User: The target is a bacterial transferase hexapeptide repeat protein from Faecalibacterium, possibly just one domain.

Target sequence: MTEVTVDGKSELRIAKKLKMHNGAKIRVRKGGKLEIGKNFGMSNGCVVTAYDHIKIGDNVMLGPNVLIYDQDHDYRAEGGVAAMRFKTAPVVIGNNVWIGANTLILRGTTIGDNSVIGGGQSSKESTRLTA

Starting minibinder: SPSGGSSAGRARRAIEILEEAVRSMKDPKSFAARMLALMVEQVKKGESRREMAAVVRDMIDFAEFMEDEIPEHVLEDAEEALRLLQ

Predicted complex (target, then binder):
Amino acid sequence: MTEVTVDGKSELRIAKKLKMHNGAKIRVRKGGKLEIGKNFGMSNGCVVTAYDHIKIGDNVMLGPNVLIYDQDHDYRAEGGVAAMRFKTAPVVIGNNVWIGANTLILRGTTIGDNSVIGGGQSSKESTRLTA
Amino acid sequence: SPSGGSSAGRARRAIEILEEAVRSMKDPKSFAARMLALMVEQVKKGESRREMAAVVRDMIDFAEFMEDEIPEHVLEDAEEALRLLQ
């Protein structure tokens, strides 16, 4: 089943034409902001979770099991795992983008307009993906 | 080179099939047609048949996702192009 969850302090803005297949999830949490342009599509099992700011342009389609996060878990923070500090960095995806199956988009990623990101790739904050 | 291998020939034929499939789209300004065209450009940038095949696999996923907007023959063409690249 699909899921769209926005907690009380968070903001979700979606323009026209959203398509979500089975298992696709959109979550905006803890005051995060998710902005999505027109004609956004999520194939089976995709997850987009925003804790800070994810901005997605127009005509962006995600292949199966694509995961997009603007947060990772920093267990190395002082106070150990009990502190549960979260590092975030914005994710920006431009217009006319296809992201192939099983791709993990990590915090701080920028993908330019008119891009095809091949399946099975992973991006990290220190590695920028542009067309 | 002179080998009996048709690797370069198969790759060229795969690209031709994909270009013809995109040109066959009824509305070239549609999102589906524009994305397929972008994907064909990415196939052409592939440095190996393996890289090209990966993009064509993405095209097949996209065509299946957009089945209401993409004619079945375009999907069939993408599958044929994939066979040529394997």

Where is the site?

Expert: It spans strands carrying target Met61, Trp98 and Val116, plus neighbouring loops, facing the binder's second and third helices. All structures and outcomes here are computed predictions, not measurements.

User: Following binder substitutions Met39Ser and Phe62Trp, how does binding compare with the start?

Expert: It is predicted to be worse. Originally, both residues touch target Trp98, and Met39 also meets target Val116. The variant cannot be placed reliably, and neither change is isolated.

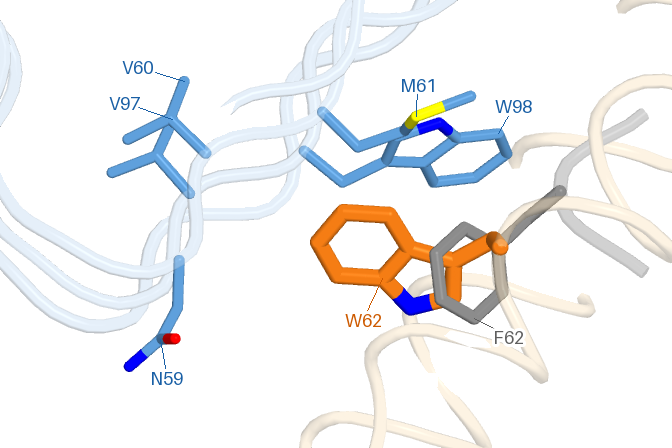
Phe62Trp near target Met61 and Trp98, with the old side chain gray, the new orange and the target blue. Only one of the repeated predictions is pictured each time, with dashes for its possible hydrogen bonds; the discussion ignores those that don't recur across predictions.

User: Phe31Tyr: keep, cut or indifferent?

Expert: Indifferent; predicted binding is flat. Tyrosine retains target Asn59 and Met61, adds Asn96 and hydrogen-bonds to Val97's backbone, without evident benefit. The start remains the running best.

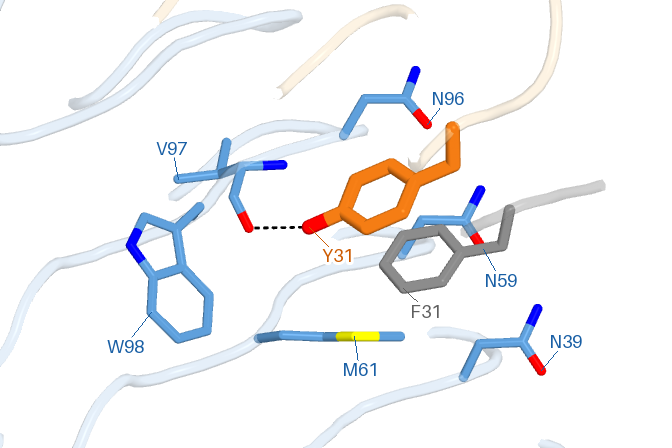
Phe31Tyr beside target Asn59, Met61, Asn96 and Val97.

User: Does binding rise after Gln42Met and Phe62Trp?

Expert: No, predicted binding falls. Gln42 only grazes target Val116, while Phe62 rests on target Trp98. The variant's placement is uncertain. Both rounds with Trp62 lose, hinting at excess bulk.

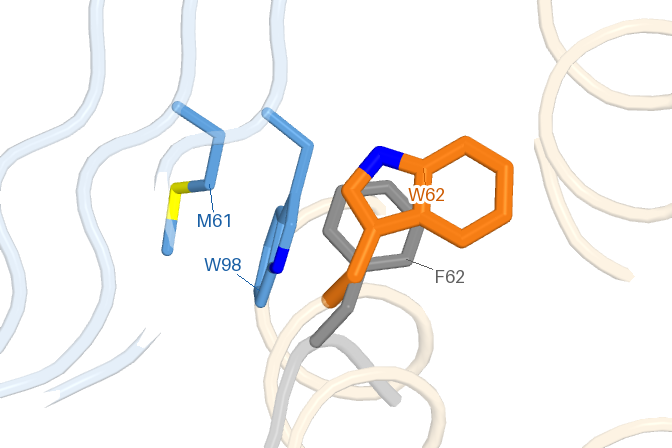
Phe62Trp beside target Met61 and Trp98.

User: Would Arg34Glu with Phe65Ala beat the running best?

Expert: Probably not; it is predicted to fall short, with no dependable pose. Arg34 merely brushes target Asn96, but Phe65 covers target Lys19, His21, Gly41, Met42, Ser43 and Met61. Alanine likely leaves that patch bare, though the charge reversal could also matter.

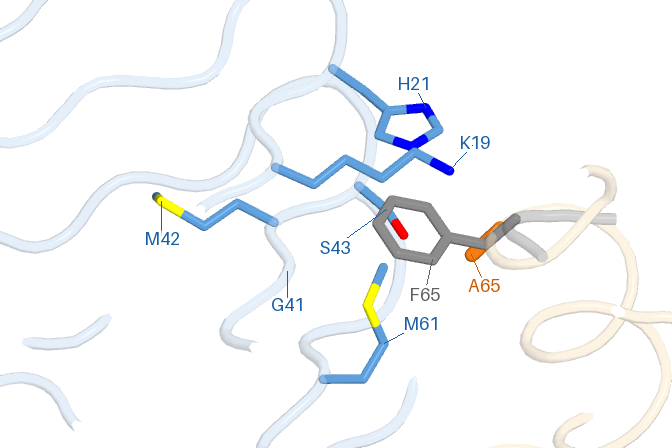
Phe65Ala beside target Lys19, His21 and Met61.

User: What do Leu38Phe and Phe65Met do to affinity?

Expert: They lower predicted affinity and leave the pose unresolved. Leu38 normally meets target Asn114 and Val116. Both positions stay hydrophobic, so shape may matter.

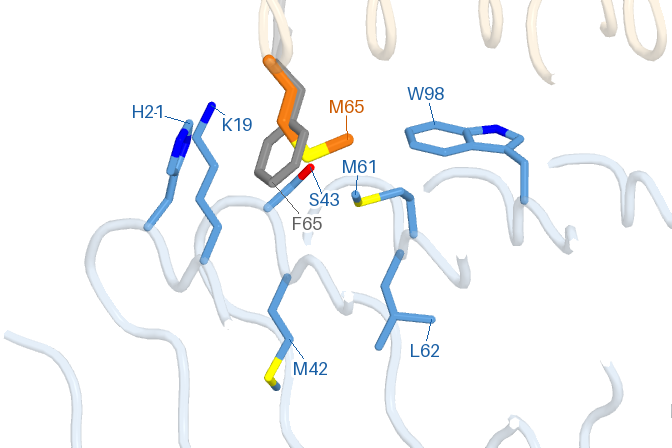
Phe65Met, overlaid on the earlier pose, near target His21 and Met61.

User: Is Arg34Ile stronger or weaker?

Expert: Neither; predicted binding is about equal, so Arg34 stays. Its faint contact with target Asn96 disappears, as do binder Leu38's with target Val116 and binder Asp61's with target Pro64. The arginine seems dispensable here.

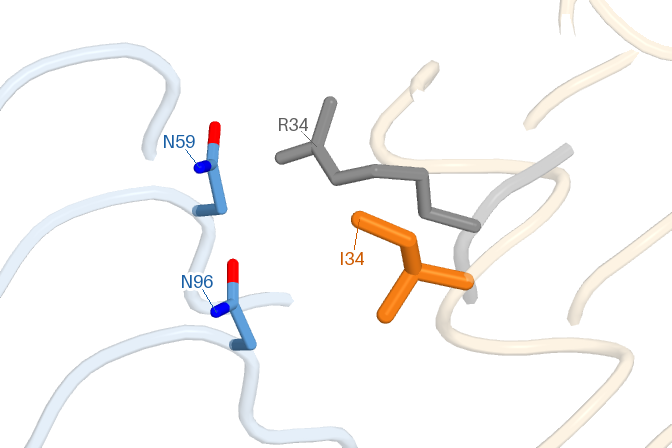
Arg34Ile near target Asn59 and Asn96.

User: Following Asp58Asn, how does binding compare?

Expert: It is predicted to be better, making this the running best. Aspartate lies against target Trp98; asparagine hydrogen-bonds to it, although binder Asp61 loses its packing there. A neutral amide may be easier to bury beside the ring than a charge.

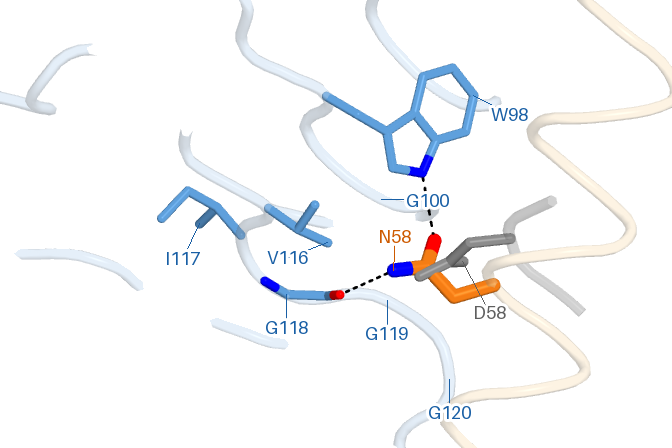
Asp58Asn near target Trp98, Val116 and Gly118.

User: Asn58Phe with Phe62Lys: keep, cut or indifferent?

Expert: Cut; predicted binding worsens sharply, and no trustworthy pose emerges. Phenylalanine cannot supply Asn58's hydrogen bond to target Trp98, and lysine puts a charge where Phe62 meets that ring. Either could hurt.

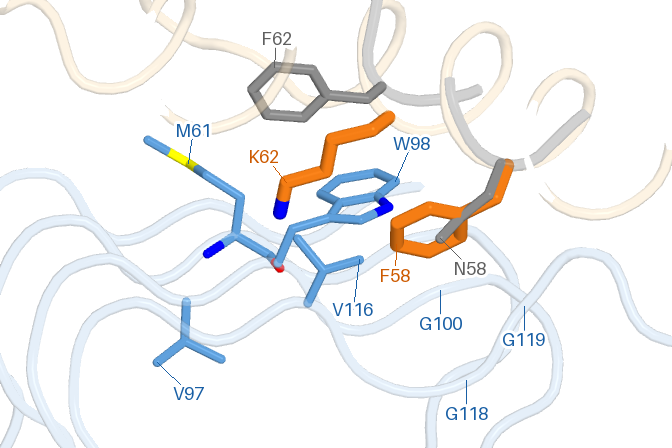
Asn58Phe and Phe62Lys, overlaid on the earlier pose, around target Trp98.

User: Does binding rise after Met39Tyr and Met66Trp?

Expert: No, predicted binding falls steeply. Met39 touches target Val116, and Met66 touches target Met61. Large rings may fit less readily than flexible methionines, but the variant's position is too uncertain to tell.

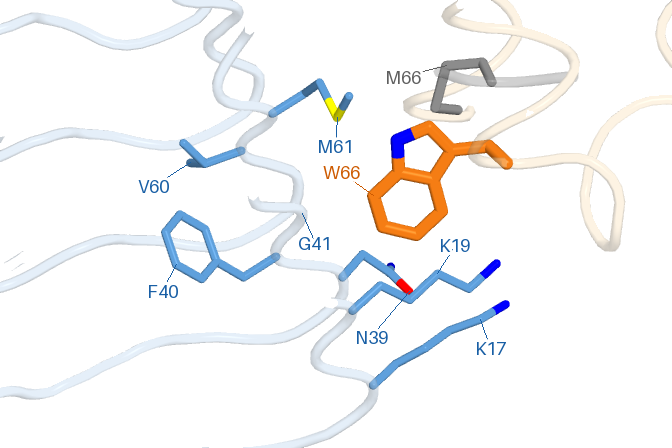
Met66Trp near target Lys19 and Met61.

User: Would Asp61Leu with Phe62Tyr beat the running best?

Expert: Probably not; it is predicted to fall far short, without a settled pose. Asp61 skims target Pro64, Trp98 and Ala101, while Phe62 leans on Trp98. The added hydroxyl or the lost acid could be responsible.

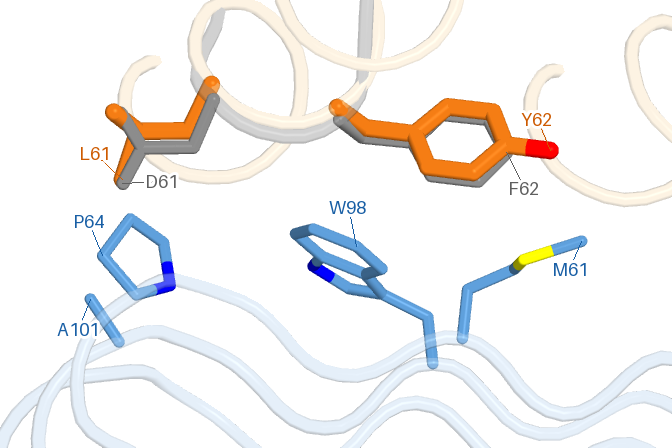
Asp61Leu and Phe62Tyr near target Pro64 and Trp98.

User: What do Leu38Ala and Phe65Ile do to affinity?

Expert: They greatly lower predicted affinity, leaving placement unclear. Leu38 meets target Val116, and Phe65's patch now includes target Trp98. Shrinking both probably removes hydrophobic cover.

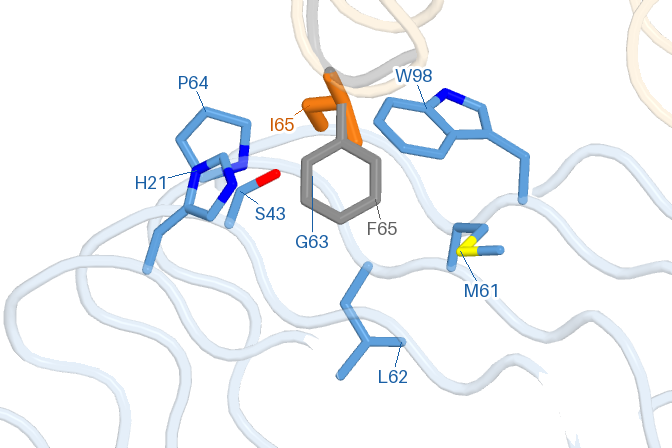
Phe65Ile, overlaid on the earlier pose, near target His21, Met61 and Trp98.

User: Is Leu38Phe alone stronger or weaker?

Expert: Much weaker, in the prediction. Phenylalanine keeps target Val116 and reaches Thr127, Arg128 and Leu129. Binder Met35 trades target Asn96 for Trp98 and Leu129, while binder Gln42 leaves target Val116. The ring may disturb the fit despite its extra contacts.

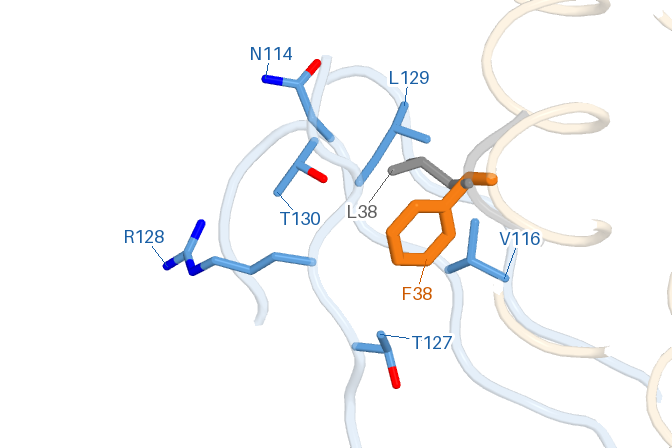
Leu38Phe beside target Val116, Thr127, Arg128 and Leu129.

User: Following Phe31Gln and Asn58Gln, how does binding compare?

Expert: It is predicted to be worse. Gln31 keeps target Asn59 but loses Met61 and Asn96. Gln58 preserves the hydrogen bond to target Trp98 and adds Val116 and Gly118, while binder Phe65 loses target Met42. Removing the ring at 31 is a plausible, unisolated cause.

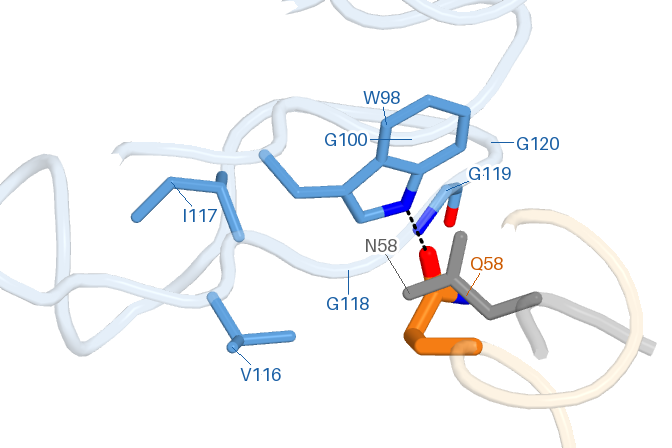
Asn58Gln beside target Trp98, Val116 and Gly118.

User: Phe31Tyr with Glu64Lys: keep, cut or indifferent?

Expert: Keep; predicted binding improves, and both join the running best. Tyr31 retains target Asn59, Met61 and Asn96, adding packing on Val97 and a hydrogen bond to its backbone. Neither residue at 64 steadily touches the target. Tyrosine alone was neutral before Asn58 arrived, so the credit cannot be assigned.

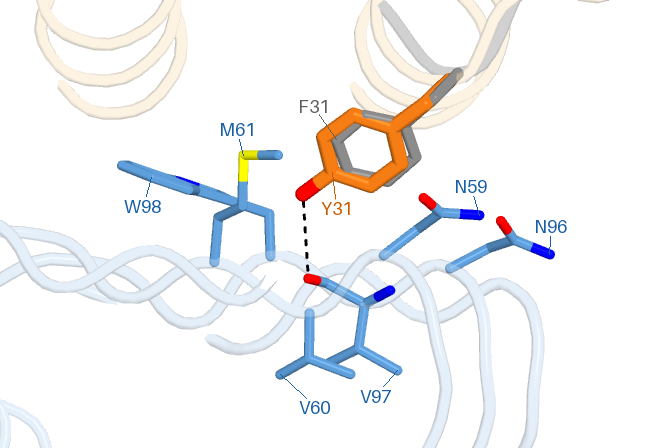
Phe31Tyr beside target Asn59, Met61, Asn96 and Val97.

User: Does binding rise after Leu38Phe on this background?

Expert: No, predicted binding again falls heavily, this time with no reliable pose. Leucine sits against target Asn114 and Val116, a spot that seems ill-suited to a ring.

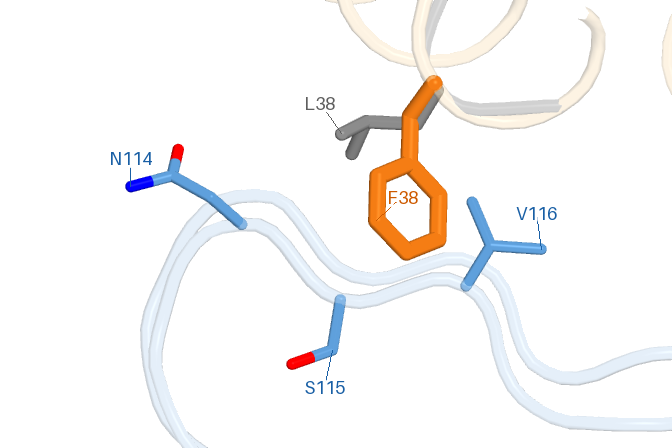
Leu38Phe, overlaid on the earlier pose, near target Asn114 and Val116.

User: Would Phe62Leu with Ala78Leu beat the running best?

Expert: Most likely, yes; predicted binding improves, and both are kept. Like phenylalanine, Leu62 contacts target Trp98. Position 78, on the fourth helix, has no lasting target contact either way, and binder Gln42 loses a hydrogen bond to target Val116's backbone. These contacts don't explain the gain; a better fit at 62 or a steadier fold is possible.

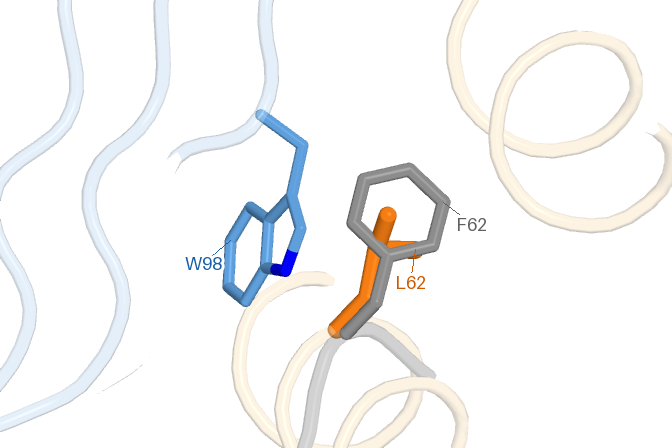
Phe62Leu beside target Trp98.

User: Which design is best overall?

Expert: That one, carrying Phe31Tyr, Asp58Asn, Phe62Leu, Glu64Lys and Ala78Leu. It is predicted to bind far better than the start, with a confidently modelled interface.

Final sequence: SPSGGSSAGRARRAIEILEEAVRSMKDPKSYAARMLALMVEQVKKGESRREMAAVVRNMIDLAKFMEDEIPEHVLEDLEEALRLLQ

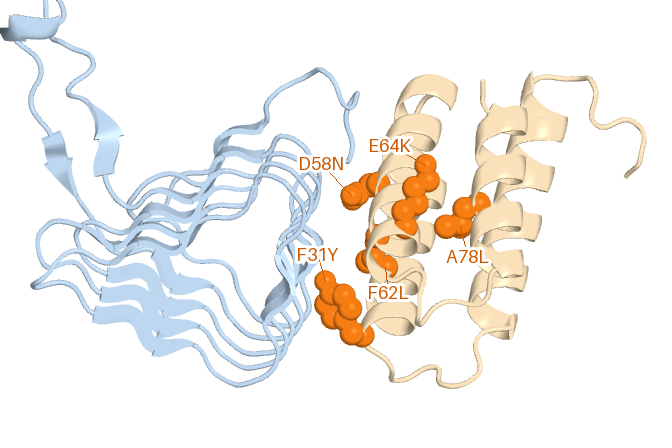
The final complex, with the target pale blue, the binder pale orange and changed side chains as orange spheres.

User: What does this target want from a binder?

Expert: The predictions favor hydrophobic cover around target Trp98 and Val116, supplied by binder Met35, Leu38, Met39 and Leu62, with a neutral asparagine at 58 hydrogen-bonding to Trp98. They also favor an aromatic ring at 31 near target Asn59 and Val97, methionine at 66 against target Met61, and phenylalanine at 65 across the patch from target Lys19 to Met61. Position 34 appears more tolerant.

They most clearly disfavor phenylalanine at 38. Replacing Phe65 or Met39, or placing tryptophan, tyrosine or lysine at 62, also looks unfavorable, though that evidence comes only from paired substitutions.